Scientist: The target is a DinB family protein from an Anaerolineae bacterium, possibly just one domain of it: MTLDLIRDYYDYHFTVNRKIWDACITKLTNEQFLEAVDYGVGSIRDHVVHMMSVDNAWFGDLIGEKFVAHMDPEHYPSRGKIRETWDDVEQKIRGILASLDESLLAKPFPDSDEKFSHGQMLLHVVNHGTDHRAQLLRMLNEHGVETFPQDYIIFTLGRM

The starting minibinder is: MKPYEKYIRFLAVNQDGEYAEAIYSVEVTEKRAKRAAKHFAQVPELNVSAEYSDGRVRVVVKAEGKTDDEIRELGKQVAAYIVAKDVKLYQ

Backbone model:
């Protein structure tokens, strides 16, 4: 596993997250976006805030931030604020990934009860995103929004 | 919000001279509690204390010049941070 492959995998992660937003989430009414649902982490708003918050928290831990504030969905009532915040999180993560050294991938991830490597943490972030994107795609389909397949191989082949 | 809020209980807000404080009770394992206490001891500028007892951590957050609402929100963010490691890993 190389840093170049990981950076490509994160380019997929950001691209597919943005595609769900641009092609699907923007089509919702505000009512549909905020609708309380007994599924996953809650409403579609709750899911997207959770996704950006968890991404930010993992990378805050990676760079040794002393405190990474949780993103409370109630502080994100509008898609405009969420989009802007998520763009900021993406930019932060791209900067961090650009600065990493290949030797870090095998090193134990710090400040964890469990033993896993930096490389495993980097894979987990995208895997966690895939899980929540699948939940989002289901919720969007239930609102009658046309969705798309999120397969990594579709991105790799330049078809996303 | 939803993944960690069931583990967090607000106890109190107090004003004590120049300082506001918020007190939360957070449900975590003893192992998580020990890590949280160690973390905040290494970052004393955050003015957070955490004490584990009987399945919960008593979290006290102090700050100068905060309103009741401001210190309560800061306390909630600290409490969420303690729980979020589990949420981040498993949800």
């Amino acid at each position: 596993m190389t840093l170049d492959l990981i950076r490509d995998y994160y380019d997929y992660h950001f691209t597919v997250n943005r595609k769900i937003w641009d092609a699907c989430i923007t089509k919702l009414t505000n009512e549909q976006f905020l609708e309380a649902v007994d599924y996953g982490v809650g409403s579609i708003r709750d899911h997207v805030v959770h996704m950006m918050s968890v991404d930010n928290a993992w990378f805050g831990d990676l760079i040794g931030e002393k405190f990474v504030a949780h993103m409370d969905p109630e502080h994100y009532p509008s898609r405009g604020k969420i989009r802007e915040t998520w763009d900021d999180v993406e930019q932060k993560i791209r900067g961090i990934l650009a600065s990493l050294d290949e030797s870090l991938l095998a090193k134990p991830f710090p400040d964890s009860d469990e033993k896993f490597s930096h490389g495993q943490m980097l894979l987990h972030v995208v895997n966690h995103g895939t899980d929540h994107r699948a939940q989002l795609l289901r919720m969007l389909n239930e609102h009658g929004v046309e969705t798309f397949p999120q397969d990594y191989i579709i991105f790799t082949l330049g078809r996303m | 919000m939803k993944p960690y809020e069931k583990y967090i209980r607000f106890l109190a807000v107090n004003q004590d001279g120049e300082y506001a404080e918020a007190i939360y009770s957070v449900e975590v394992t003893e192992k998580r509690a020990k890590r949280a206490a160690k973390h905040f001891a290494q970052v004393p500028e955050l003015n957070v204390s955490a004490e584990y007892s009987d399945g919960r951590v008593r979290v006290v957050v102090k700050a100068e010049g905060k309103t009741d609402d401001e210190i309560r929100e800061l306390g909630k963010q600290v409490a969420a941070y303690i729980v979020a490691k589990d949420v981040k890993l498993y949800q």

Colleague: Every structure and binding effect here is computed by a prediction model, not measured.

Scientist: Say whether the binder replacement A80P raises predicted binding.

Colleague: It doesn't; it lowers it sharply. A80, in the binder's third helix, rests against target H70. With proline, the model cannot place the binder reliably. Proline lacks a backbone hydrogen-bond donor, so it probably distorts this helix.

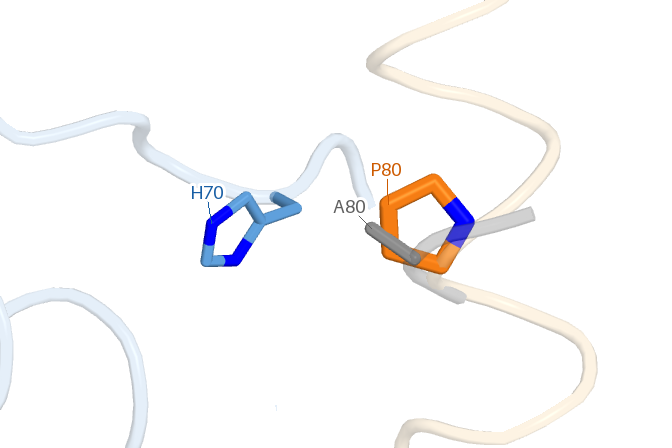
A80P near target H70, with the old side chain gray, the new one orange and target residues blue. Only one of the repeated predictions is pictured each time, with dashes for its possible hydrogen bonds; the description keeps to bonds found in a majority of the models.

Scientist: Rate K31R, R32A and Q91S together as positive, negative or null for predicted affinity.

Colleague: Negative, most likely. In the binder's second helix, K31 hydrogen-bonds to the backbone of target D113, which R32 grazes. The backbone of the binder's terminal Q91 bonds to target H50 and H132. Afterward the binding position is uncertain, and no single replacement can be blamed.

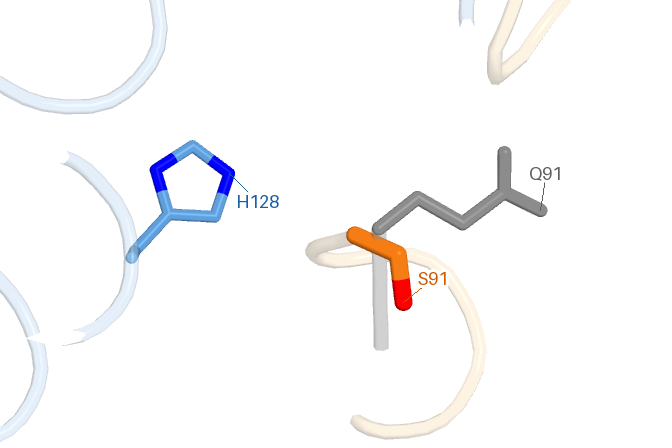
Q91S with target H128.

Scientist: Is E73D likely to make the binder stickier?

Colleague: No, likely unchanged. E73, in the third helix, lies against target H75 and near the negative target D72. Aspartate hardly reaches H75, suggesting that contact matters little. Binder D86 also ends up near a like charge, target D113. The starting design remains the baseline.

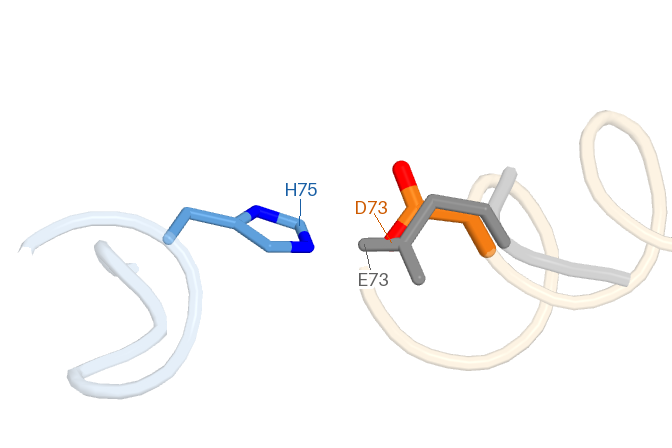
E73D with target H75.

Scientist: Could Y4R cost the binder some grip?

Colleague: Yes, the predicted grip loosens. Y4, in the first helix, sets its ring against target H70. With arginine, no dependable arrangement emerges. A flexible, charged chain may be a poor substitute for a flat ring beside histidine.

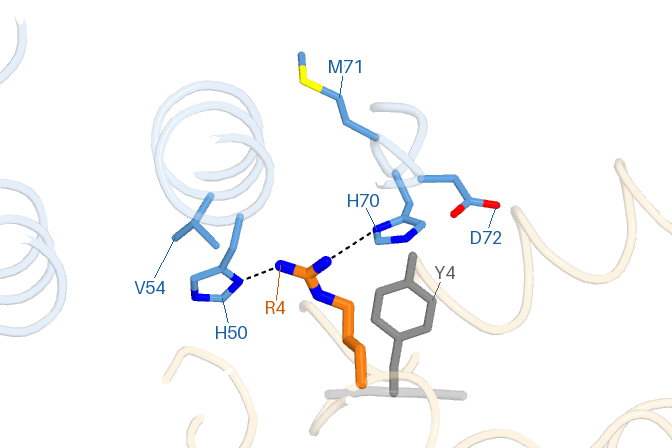
Y4R with target H50, V54, H70, M71 and D72.

Scientist: Explain briefly how P44D changes binding.

Colleague: It is expected to leave binding about as is. Neither residue at this loop position keeps a steady hold on the target. Elsewhere, binder P3 gains target H50, while binder V43 leaves target K66 and binder R35 loses its bond to the target's D111 backbone.

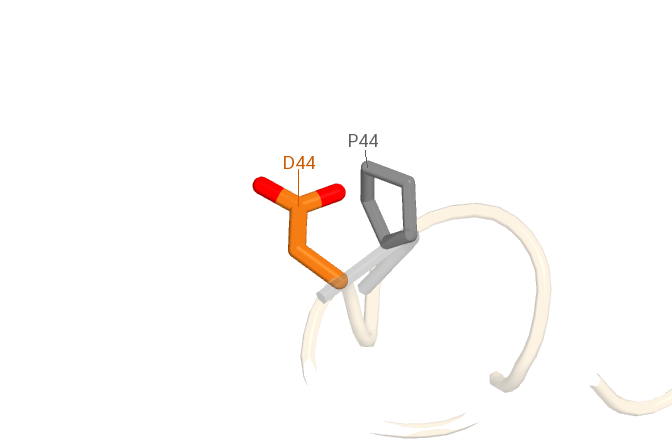
P44D, with no target residue close enough to draw.

Scientist: Does R35K raise predicted binding?

Colleague: It doesn't; binding is essentially flat. From the second helix, R35 lies along target D111, S112 and D113, hydrogen-bonding to the D111 backbone and forming a salt bridge with D113. Lysine keeps only the bridge, and binder P3 again meets target H50. Positive charge may be enough beside this acidic loop.

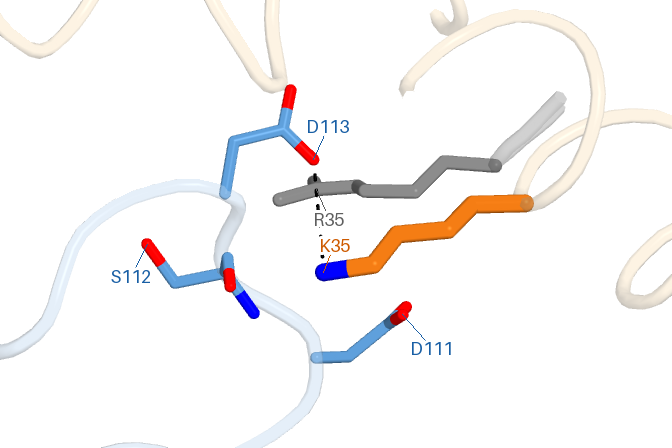
R35K with target D111, S112 and D113.

Scientist: How would you rate Q91N alone for affinity?

Colleague: Negative, most likely. With the shorter asparagine at the binder's tip, the model is unsure how the proteins meet. Q91 bonds to target H50 and H132 through its backbone, which asparagine shares, so the contacts don't explain the drop.

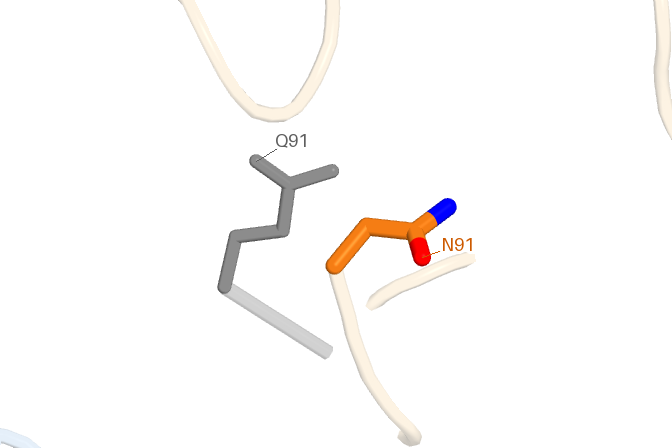
Q91N, with no target residue near enough to show.

Scientist: Is H39E likely to make it stickier?

Colleague: No, likely far less sticky. H39, in the second helix, leans on target K66 and hydrogen-bonds to its backbone. Glutamate leaves the placement unresolved. Although it could pair with lysine, it cannot ordinarily donate a hydrogen bond, and nearby target D111 may repel it.

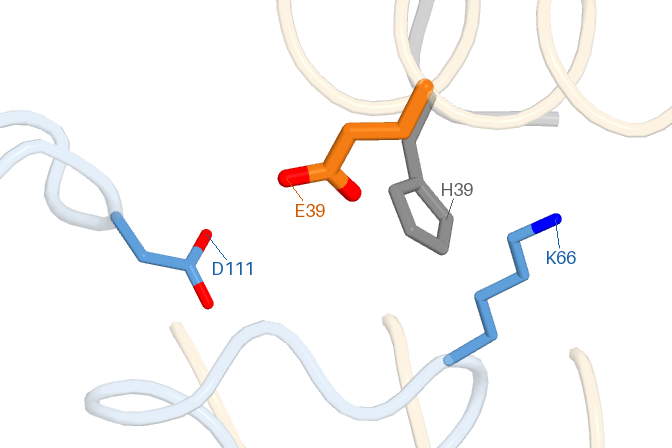
H39E with target K66 and D111.

Scientist: Could Y81R weaken the grip?

Colleague: Yes, the modelled grip loosens greatly. Y81, in the third helix, presses against target F67, and arginine yields no trustworthy complex. Presumably that phenylalanine needs a nonpolar partner, and burying a charge there is costly. The baseline is still the starting design.

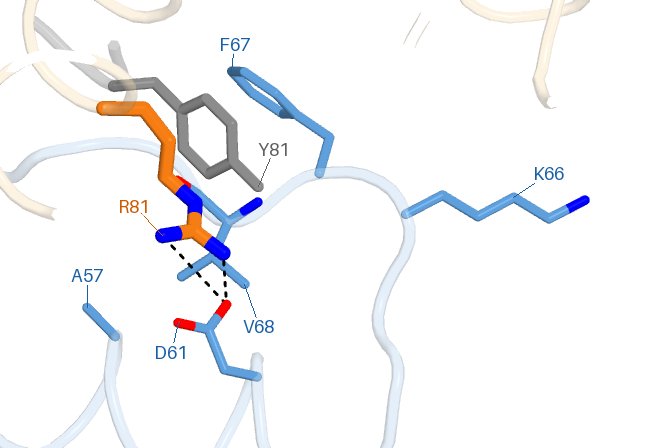
Y81R with target A57, D61, K66, F67 and V68.

Scientist: What do E45Q, A80V and Y81F together do to binding?

Colleague: They boost predicted binding, and all three enter the baseline. V80 still meets target H70 and F81 still meets target F67. In the binder's loop, Q45 gives up the salt bridge E45 made with target K66, and binder R35 loses its bond to the target's D111 backbone. Valine's added bulk or the removal of tyrosine's hydroxyl may improve the nonpolar fit, but their effects can't be separated.

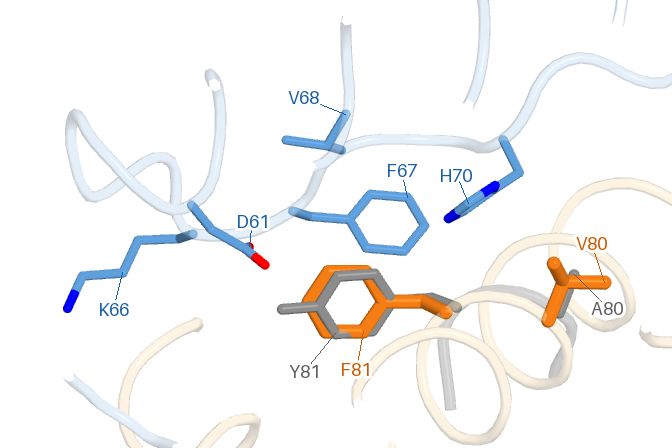
Y81F and A80V with target D61, K66, F67, V68 and H70.

Scientist: Say whether D86Y raises predicted binding on that baseline.

Colleague: It does, by a wide margin, and it carries forward. D86, in the third helix, sits near the like-charged target D113. Tyrosine removes that pairing but makes no lasting contact itself. Instead, binder Y90 settles onto target V54, A57 and W58, while binder Q77 loses target A69 and H70, and binder K88 leaves W58. The benefit plausibly comes from less repulsion and a better seated tail.

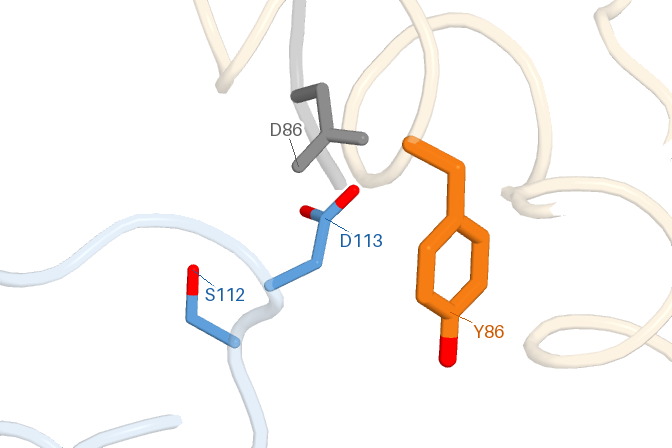
D86Y with target S112 and D113.

Scientist: Is L89F positive, negative or null for affinity?

Colleague: Null, most likely, so the baseline keeps leucine. In the binder's tail, L89 only brushes target W58 and E114, and phenylalanine only brushes W58, so the ring seems to find little to hold. Binder K2 gains target D46, while binder E5 approaches the like-charged target D72.

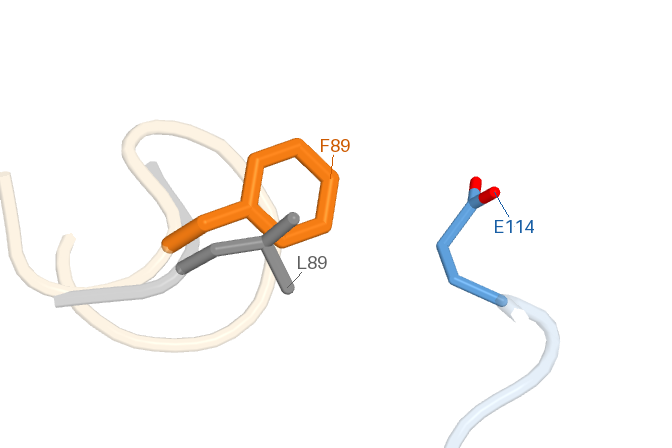
L89F with target E114.

Scientist: Is Y4L likely to make the binder stickier?

Colleague: No, likely less sticky. Leucine still touches target H70, but binder P3 loses target V41 and binder Y90 loses target V54. Binder E73 moves away from target D72, evidently without compensating. Taken with Y4R, this suggests the position needs tyrosine's shape or hydroxyl.

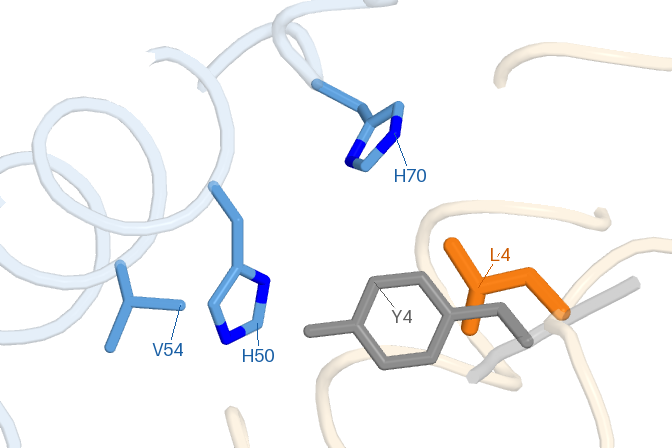
Y4L with target H50, V54 and H70.

Scientist: Could K85Y cost it some grip?

Colleague: Yes, the predicted grip loosens a great deal. In the baseline, K85 on the third helix forms a salt bridge with target D61. Tyrosine instead hydrogen-bonds to target S112 and the backbone of D113 and E114, and binder Y4 and Q77 gain bonds to target H70. Yet the bridge is gone, and binder Y90 leaves target V54, A57 and W58. Those losses apparently outweigh the new bonds.

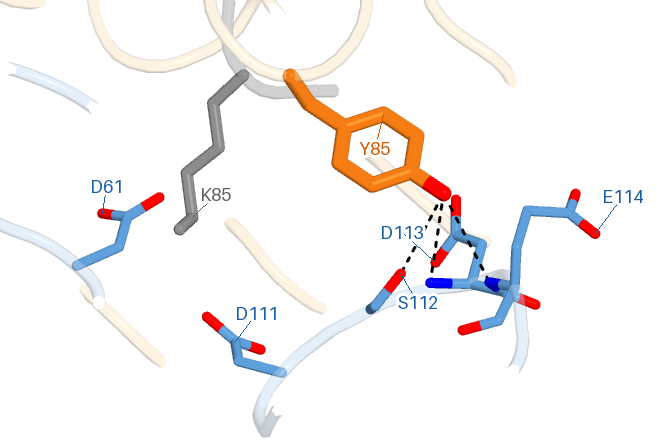
K85Y with target D61, D111, S112, D113 and E114.

Scientist: Explain how P3Q changes binding.

Colleague: It boosts computed binding and joins the baseline. In the first helix, P3 rests on target V41. Glutamine preserves that contact and adds a hydrogen bond to target H50, something proline's side chain cannot do, which may account for the gain. Binder Q77 also regains target A69.

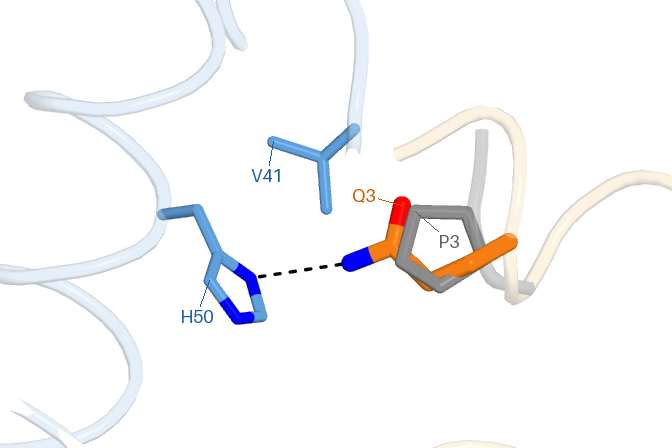
P3Q with target V41 and H50.

Scientist: Which design comes out best overall?

Colleague: The one carrying P3Q, E45Q, A80V, Y81F and D86Y, with a confidently modelled interface and far better predicted binding than the start: MKQYEKYIRFLAVNQDGEYAEAIYSVEVTEKRAKRAAKHFAQVPQLNVSAEYSDGRVRVVVKAEGKTDDEIRELGKQVAVFIVAKYVKLYQ

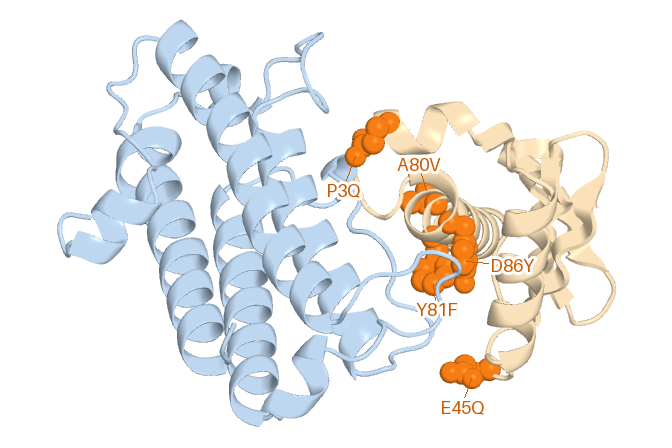
The whole final complex, with the target pale blue, the binder pale orange and side chains that differ from the start as orange spheres.

Scientist: So what does this target want from a binder?

Colleague: The predictions favor nonpolar cover for target F67, provided by an aromatic at binder position 81 with F40, L46 and V78. Target H70 suits tyrosine at binder position 4 and a small nonpolar residue at 80. Binder Y90 should lie across target V54, A57 and W58.

Around that, they favor binder K85 pairing with target D61 and D111, a positive residue at 35 beside the acidic loop, H39 bonding to the target's K66 backbone, and glutamines at 3 and 91 by target H50. Binder positions 44, 73 and 89 tolerate the replacements tried.

They disfavor proline at 80, arginine at 4 or 81, leucine at 4, and acid at 39 or 86. Extra hydrogen bonds appear to be a poor trade when they cost the K85 salt bridge and displace Y90.